A binder for this site on rubrerythrin, from Eubacteriales, has to solve two chemical problems together. The target's helices expose hydrophobic side chains that can be covered, but among them lie acidic and polar groups that are costly to take out of water without offering a partner.

The target sequence is: MPDSELDILKTAIVNEMEALQFYILAAQLVKDPETKEAFTFLADEEEMHKDRLTGLYRKIAHNQPVGEVLIEETPSPHIFEPGKAKPESSSLEVSLFHICILMEKASIDFYRQAAENSRREEVKALCRQLADWENSHLEILQRIYDHLKEEWWRQQGFSAA

The starting design, a 63-residue minibinder with two helices joined by a loop, is: MKKKSAEEKLFELFKKMLKRLKKKREIYRKKGQKIVYRFLEKKIKIVKFLLAIFAKINKIKSQ

Structure prediction before any mutation:
Amino acid sequence: MPDSELDILKTAIVNEMEALQFYILAAQLVKDPETKEAFTFLADEEEMHKDRLTGLYRKIAHNQPVGEVLIEETPSPHIFEPGKAKPESSSLEVSLFHICILMEKASIDFYRQAAENSRREEVKALCRQLADWENSHLEILQRIYDHLKEEWWRQQGFSAA
Amino acid sequence: MKKKSAEEKLFELFKKMLKRLKKKREIYRKKGQKIVYRFLEKKIKIVKFLLAIFAKINKIKSQ
């Protein structure tokens, strides 16, 4: 049973590290400064998620009590205003946002299942927080993606007639 | 040796990620860890989708 929760936490840590690397490279790919800031913000968030997961993993793996202080404060989403981002309507940028959304949806589902199936309250609480946090990222990304698709279709739709 | 563009770095990241995900999928399949296995299956599909997009654009093969 401890191995099952440790497997979940290890998988989560690697997932957050890979998401972090993805967002750093995505920020390098886009030209619009506000869109770069959005990806940089998401990279910083994934690093925080990785650090919290790593802390919990180490405490459980070393058979230490997990302090309630580590999970009492709900991280609030700060502060990217999606209405200011003006990503370029290229097929690459459309694809990057689409991949971001798919990755966030997969992570939300994973964290919700982990929370539901964990027997440790500290793991349940952290996974619920991460699912909620990733859902707020999804809402931001979805709004930017919807705007980008409308801009792209507008540019394409007149040529189709 | 050479500086790689961000596109090349992203493509290489996802190729490495795909290999790692497939190995971990097999490990967790054998262990019967269904939550991790299902997550890895979803991630593999997403990574394959991105790699297919990059292959169609043909930019990666020219680099």
């Amino acid at each position: 049973m401890p191995d099952s929760e440790l497997d979940i936490l290890k998988t989560a840590i690697v997932n957050e590290m890979e998401a972090l690397q993805f967002y750093i490279l995505a920020a390098q790919l886009v030209k619009d400064p506000e869109t770069k800031e959005a990806f940089t913000f998401l990279a910083d968030e994934e690093e925080m998620h990785k650090d919290r997961l790593t802390g919990l993993y180490r405490k459980i793996a070393h058979n230490q009590p997990v302090g309630e202080v580590l999970i009492e404060e709900t991280p609030s989403p700060h502060i990217f205003e999606p209405g200011k981002a003006k990503p370029e309507s290229s097929s690459l940028e459309v694809s990057l946002f689409h991949i971001c959304i798919l990755m966030e949806k997969a992570s939300i589902d994973f964290y919700r299942q982990a929370a539901e199936n964990s027997r440790r309250e500290e793991v349940k609480a952290l996974c619920r927080q991460l699912a909620d946090w990733e859902n707020s990222h999804l809402e931001i990304l979805q709004r930017i993606y919807d705007h980008l698709k409308e801009e792209w279709w507008r540019q394409q739709g007149f040529s189709a007639a | 040796m050479k500086k790689k563009s961000a596109e090349e770095k992203l493509f290489e990241l996802f190729k490495k990620m795909l290999k790692r995900l497939k190995k971990k999928r097999e490990i967790y399949r054998k262990k019967g860890q269904k939550i991790v296995y299902r997550f890895l299956e979803k991630k593999i599909k997403i990574v394959k989708f991105l790699l297919a997009i990059f292959a169609k654009i043909n930019k990666i093969k020219s680099q």

Every structure and outcome here is computed, and no binding has been measured. Each mutant is made from, and compared with, the template, meaning the best design so far. Residues belong to the binder unless marked as the target's.

## Mutant 1

What do Ile35Lys and Arg38Gln, early in helix 2, do?

Result: Together they are predicted to weaken binding greatly. No reliable complex emerges. Ile35 lies against target Phe110, Gln113 and Asn117, while Arg38 only grazes Gln113, so putting a charge in place of packed isoleucine is the likelier cause.

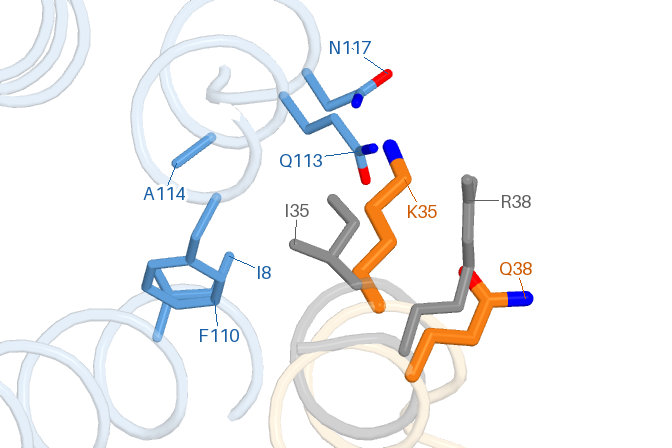
Ile35Lys and Arg38Gln near target Phe110, Gln113 and Asn117, with old side chains gray, new ones orange and target residues blue. Throughout, dashed lines are the polar contacts of just the one model drawn; only those that persist from model to model count as bonds in the text.

## Mutant 2

How do Ala6Ile and Lys24Arg fare in helix 1?

Result: The pair is predicted to strengthen binding and becomes the template. Ile6 offers target Gln28 and Leu29 more hydrophobic surface than alanine. Lys24 only brushes target Val14, whereas Arg24 rests on it and forms a salt bridge with target Glu18, which Arg20 releases. Either change could be responsible.

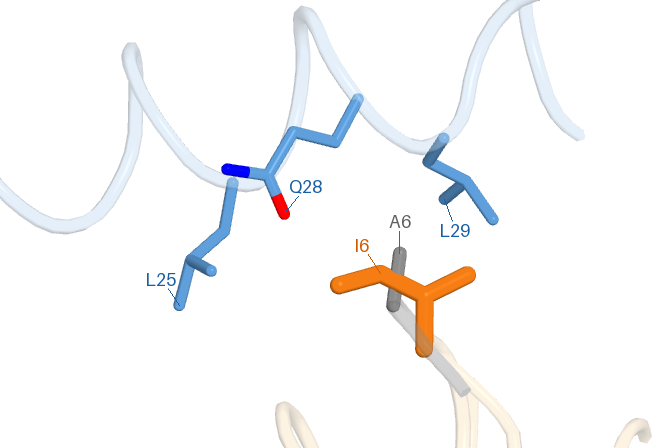
Ala6Ile beside target Leu25, Gln28 and Leu29.

## Mutant 3

What follows from Lys31Asn, near the loop, and Leu50Met in helix 2?

Result: Predicted binding is about unchanged, so the template stays. Neutral Asn31 drops the salt bridge to target Asp7, and Met50 keeps target Ile99 but loses Phe22. New packing by helix 1 may compensate.

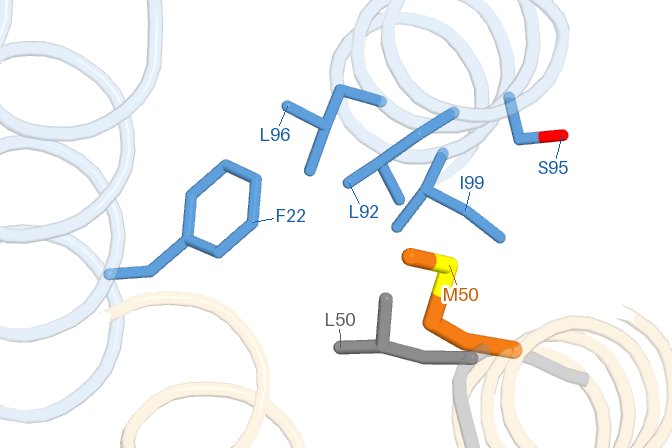
Leu50Met near target Phe22 and Ile99.

## Mutant 4

Does Gln33Ser in the loop, with Lys42Glu in helix 2, shift the balance?

Result: They are predicted to leave binding much the same. Shorter Ser33 loses the hydrogen bond to target Ser4, and Glu42 cannot pair with target Asp109 as lysine does. New hydrogen bonds from the binder's backbone to target Asp3 may offset this.

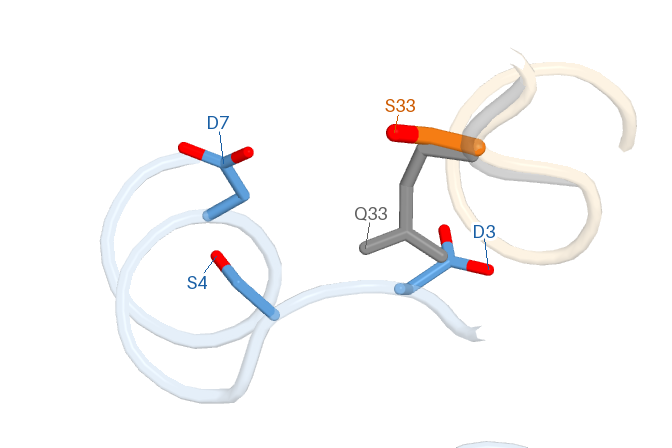
Gln33Ser near target Asp3, Ser4 and Asp7.

## Mutant 5

What about Leu13Ser in helix 1 and Ile46Trp in helix 2?

Result: This mutant is predicted to weaken binding sharply. Ser13 gives up leucine's contact with target Gln21. Ile46 meets target Ile99, Leu102 and Met103, but Trp46 keeps only Leu102, suggesting that its broad ring fits poorly.

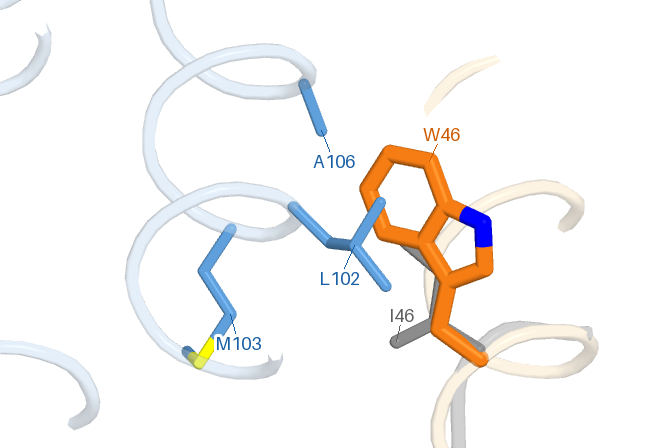
Ile46Trp near target Leu102 and Met103, with the old binder laid onto the new pose.

## Mutant 6

How does Lys31His, near the loop, combine with Ile57Met, late in helix 2?

Result: The combination is predicted to weaken binding. Met57 settles onto target Leu92, which isoleucine scarcely reaches, while His31 loses the bridge to target Asp7. Mutant 3 tolerates that same loss, so the contacts do not clearly explain this outcome.

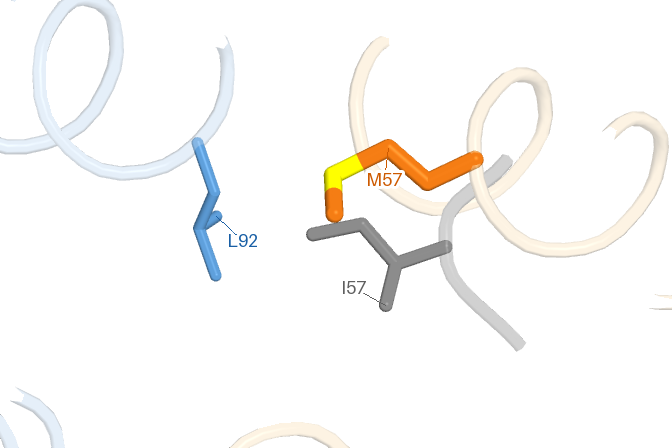
Ile57Met beside target Leu92.

## Mutant 7

What happens with Val36Leu and Lys43Arg, both in helix 2?

Result: They are predicted to weaken binding severely. The binder finds no dependable placement. Val36 sits against target Ile8 and Thr11, while Lys43 hydrogen-bonds to target Asn15 and pairs with Glu18. Both replacements keep the chemistry but add bulk, for which either position may lack room.

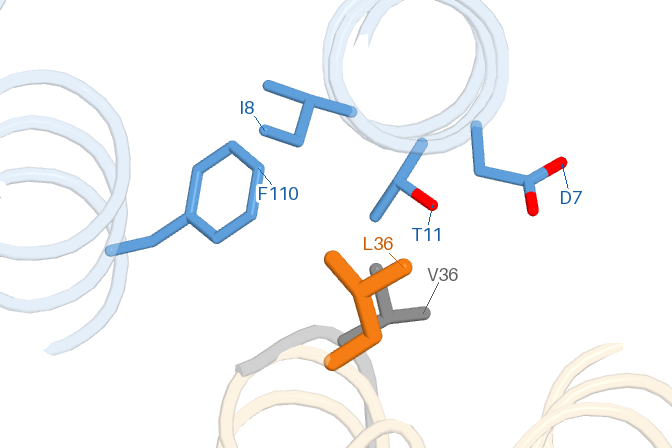
Val36Leu near target Ile8, Thr11 and Phe110.

## Mutant 8

Do Ile6Val and Leu21Met in helix 1 matter?

Result: Little difference in binding is predicted. Smaller Val6 loses target Gln28 but retains its hydrophobic partner, Leu29. Position 21 hardly reaches target Glu18 with either side chain.

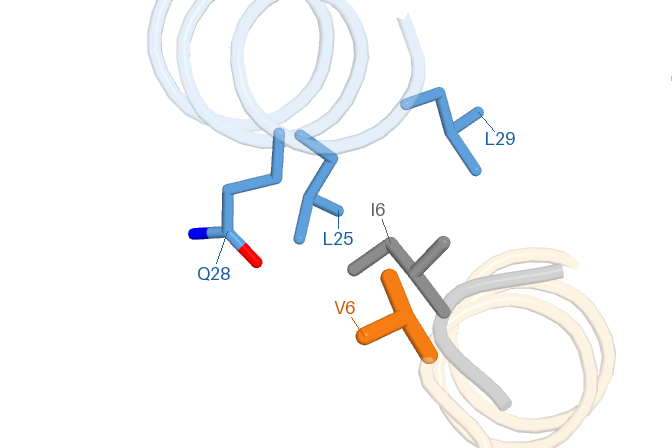
Ile6Val beside target Leu25, Gln28 and Leu29.

## Mutant 9

What if Leu21Met in helix 1 accompanies Lys42Asp in helix 2?

Result: Predicted binding holds roughly steady. Met21 remains marginal. Asp42 replaces the salt bridge to target Asp109 with a close approach of like charges, while Arg38 gains a hydrogen bond to target Gln113. As in mutant 4, that bridge seems dispensable.

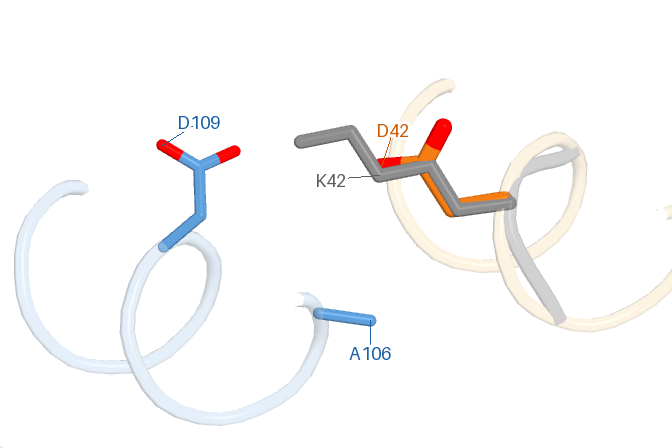
Lys42Asp near target Ala106 and Asp109.

## Mutant 10

How do Ile6Val and Phe14Ile, in helix 1, work together?

Result: They are predicted to leave binding about level. Ile14 loses the aromatic contact with target Phe22, but Leu10 now packs there, perhaps filling in. Val6 covers target Leu25, Gln28 and Leu29.

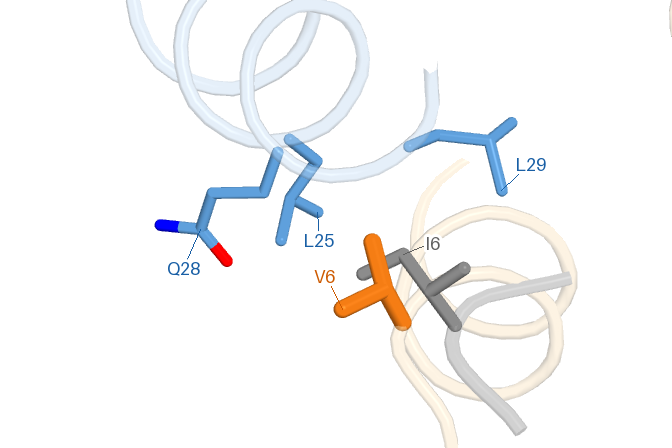
Ile6Val against target Leu25, Gln28 and Leu29.

## Mutant 11

What comes of Phe39Ile and Ile53Met in helix 2?

Result: These changes are predicted to weaken binding greatly. The complex cannot be modelled with confidence. Phe39 spans target Thr11, Asn15, Ala106 and Phe110, whereas Ile53 touches only Ile99. Losing the wide ring is the more plausible cause, though neither change is tested alone.

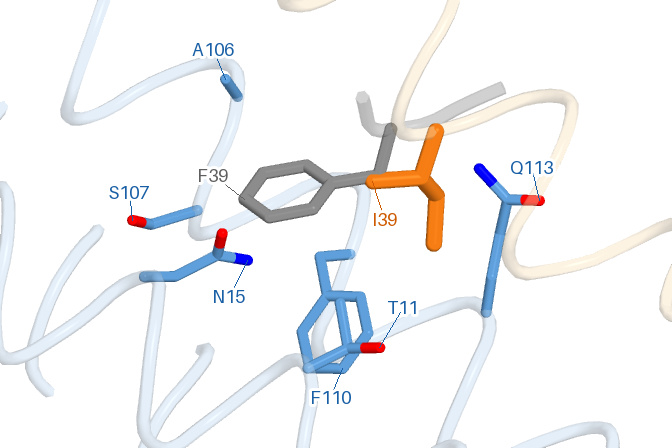
Phe39Ile among target Thr11, Asn15, Ala106 and Phe110.

## Mutant 12

How does the binder take Tyr28Arg in helix 1 and Lys43Arg in helix 2?

Result: The pair is predicted to weaken binding drastically. No trustworthy arrangement appears. Tyr28 normally lies on target Asp7. Arg43 is shared with mutant 7, hinting that its broad guanidinium group cannot replace lysine's compact amine at target Asn15 and Glu18.

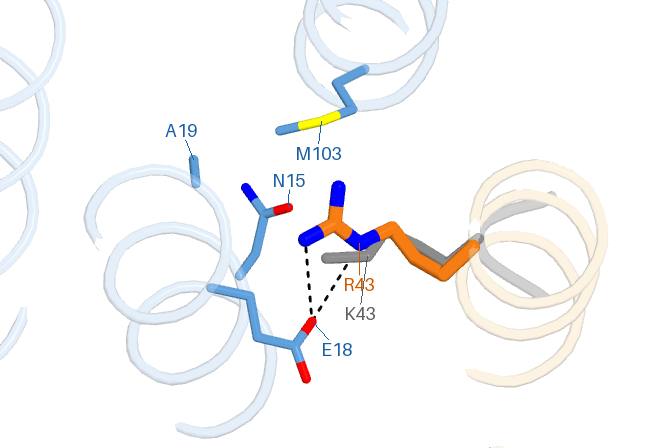
Lys43Arg near target Asn15, Glu18 and Met103.

## Mutant 13

What if Tyr28Arg comes with Glu7Gln, also in helix 1?

Result: This version is predicted to weaken binding. Arg28 gains a salt bridge to target Asp7 as Lys31 loses its own, and Gln7 slips off target Leu29. The complex survives with Arg28, adding to the suspicion of Arg43 in mutant 12.

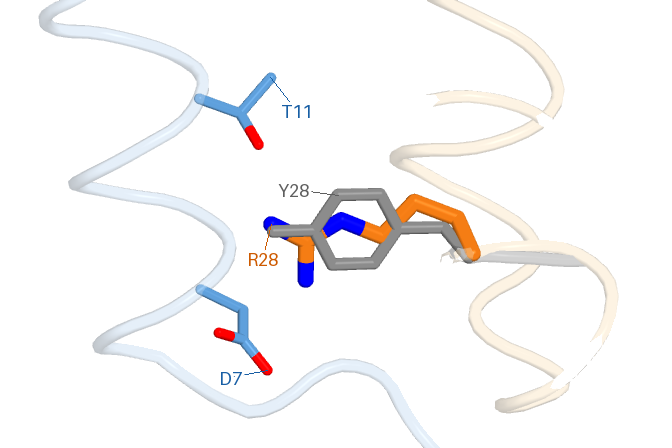
Tyr28Arg near target Asp7 and Thr11, with the old binder laid onto the new pose.

## Mutant 14

What is the effect of Tyr28Trp in helix 1 with Ile46Val in helix 2?

Result: Together they are predicted to weaken binding by a wide margin. Trp28 still lies on target Asp7, and shorter Val46 keeps target Leu102 and Met103 but loses Ile99. Gln33 also loses its hydrogen bond to target Ser4. These modest shifts do not explain so large a drop.

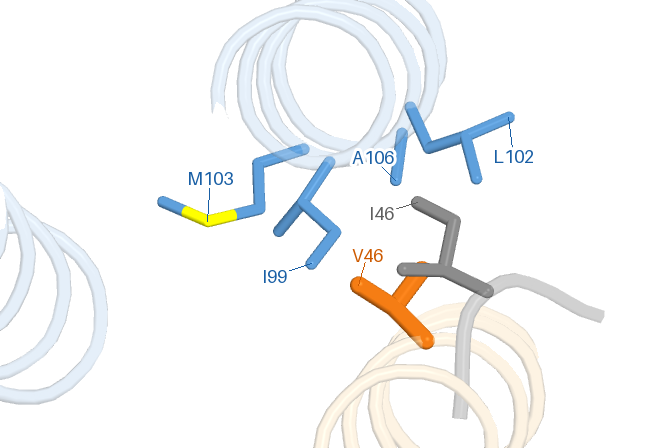
Ile46Val near target Ile99, Leu102 and Met103.

## Mutant 15

How do Lys42Arg and Phe49Leu behave in helix 2?

Result: No appreciable shift in binding is predicted. Arg42 preserves lysine's contacts with target Ala106 and Asp109. Leu49 loses target His98 but stays on Ile99, so an aromatic ring seems optional here.

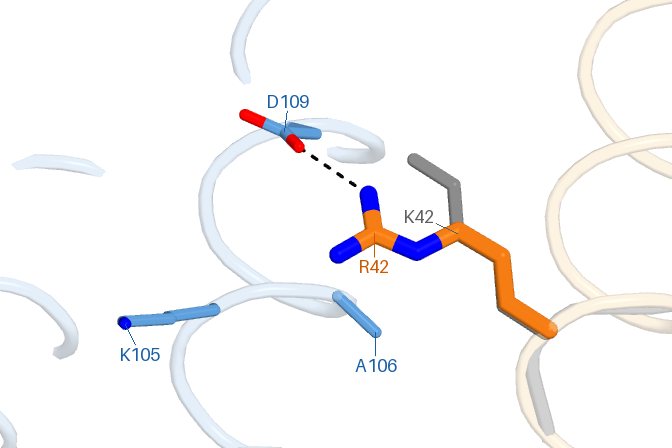
Lys42Arg near target Ala106 and Asp109.

## Mutant 16

What do Leu13Phe in helix 1 and Arg38Asn in helix 2 bring?

Result: They are predicted to strengthen binding, and both enter the template. Leu13 meets only target Gln21, while the larger Phe13 also covers Glu18, Phe22 and Leu25. Arg20 regains its bridge to target Glu18. Position 38 has no lasting contact either way, so the ring probably drives the gain.

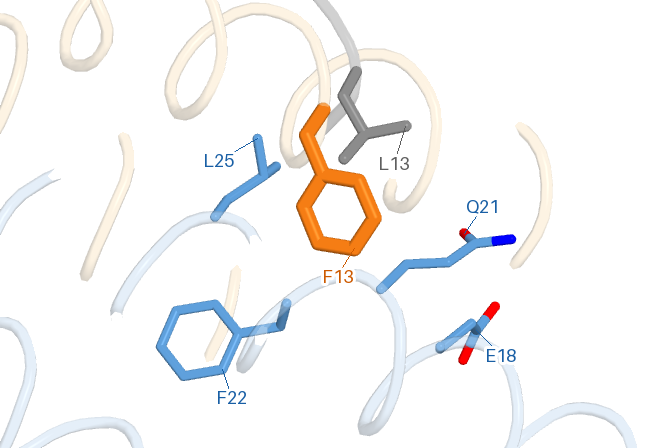
Leu13Phe beside target Glu18, Gln21, Phe22 and Leu25.

## Mutant 17

Where do Arg20Lys in helix 1 and Val36Glu in helix 2 lead?

Result: They are predicted to weaken binding. Lys20 loses the bridge to target Glu18, and Gln33 switches from target Ser4 to Asp7. Glu36 still touches target Ile8 and Thr11, but a carboxylate beside hydrophobic Ile8 and near acidic Asp7 is probably costly.

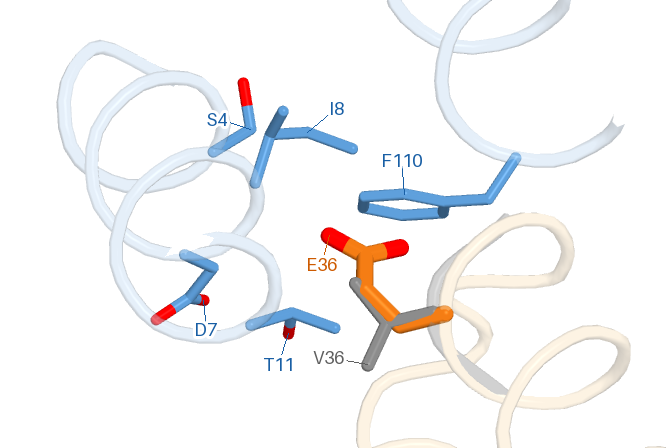
Val36Glu near target Asp7, Ile8 and Thr11.

## Mutant 18

What happens with Arg20Ser in helix 1 and Leu50Ala in helix 2?

Result: The pair is predicted to strengthen binding and becomes the template. Ser20 gives up the bridge to target Glu18, which Arg24 and Lys43 still serve. Ala50 keeps target Ile99, though Ile46 loses it. Smaller side chains might ease crowding, but the contacts alone do not account for the gain.

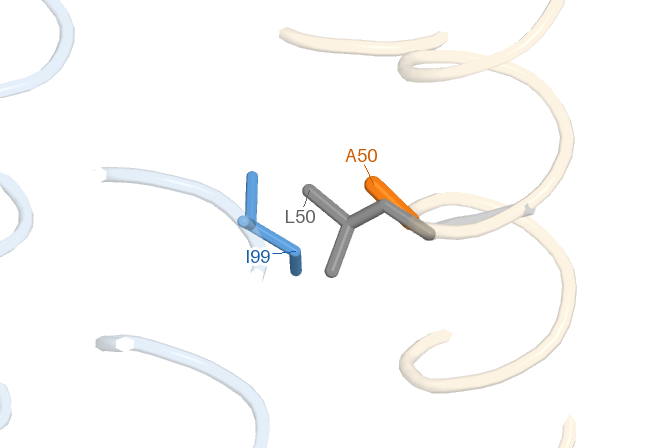
Leu50Ala beside target Ile99, with the old binder laid onto the new pose.

## The resulting design

Mutant 18 is the best overall, predicted to bind far more strongly than the start. It carries Ala6Ile, Leu13Phe, Arg20Ser, Lys24Arg, Arg38Asn and Leu50Ala.

Its sequence is: MKKKSIEEKLFEFFKKMLKSLKKRREIYRKKGQKIVYNFLEKKIKIVKFALAIFAKINKIKSQ

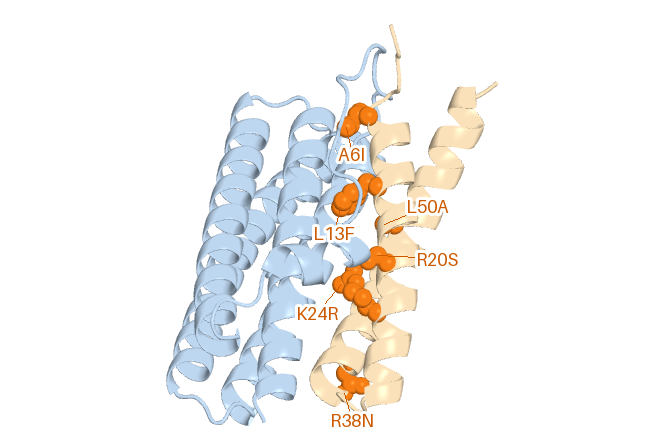
The final complex, with the target pale blue, the binder pale orange and side chains that differ from the start as orange spheres.

## What this target wants

Because changes come in pairs, each preference is an inference. On helix 1, the predictions favor hydrophobic cover for target Phe22, Leu25 and Leu29, from an aromatic ring at 13, Leu10 and a branched side chain at 6. Tyr28 is best kept against target Asp7.

On helix 2, they favor Ile35, Val36 and Phe39 over the patch around target Ile8, Thr11 and Phe110, and Ile46 against target Leu102 and Met103. A small residue suffices at 50.

Among the charges, they favor Lys43 and Arg24 at target Glu18, while the salt bridges from 20, 31 and 42 appear expendable. They argue against charge at 35 or 36, arginine at 43, serine at 13, removing the ring at 39 and resizing 46.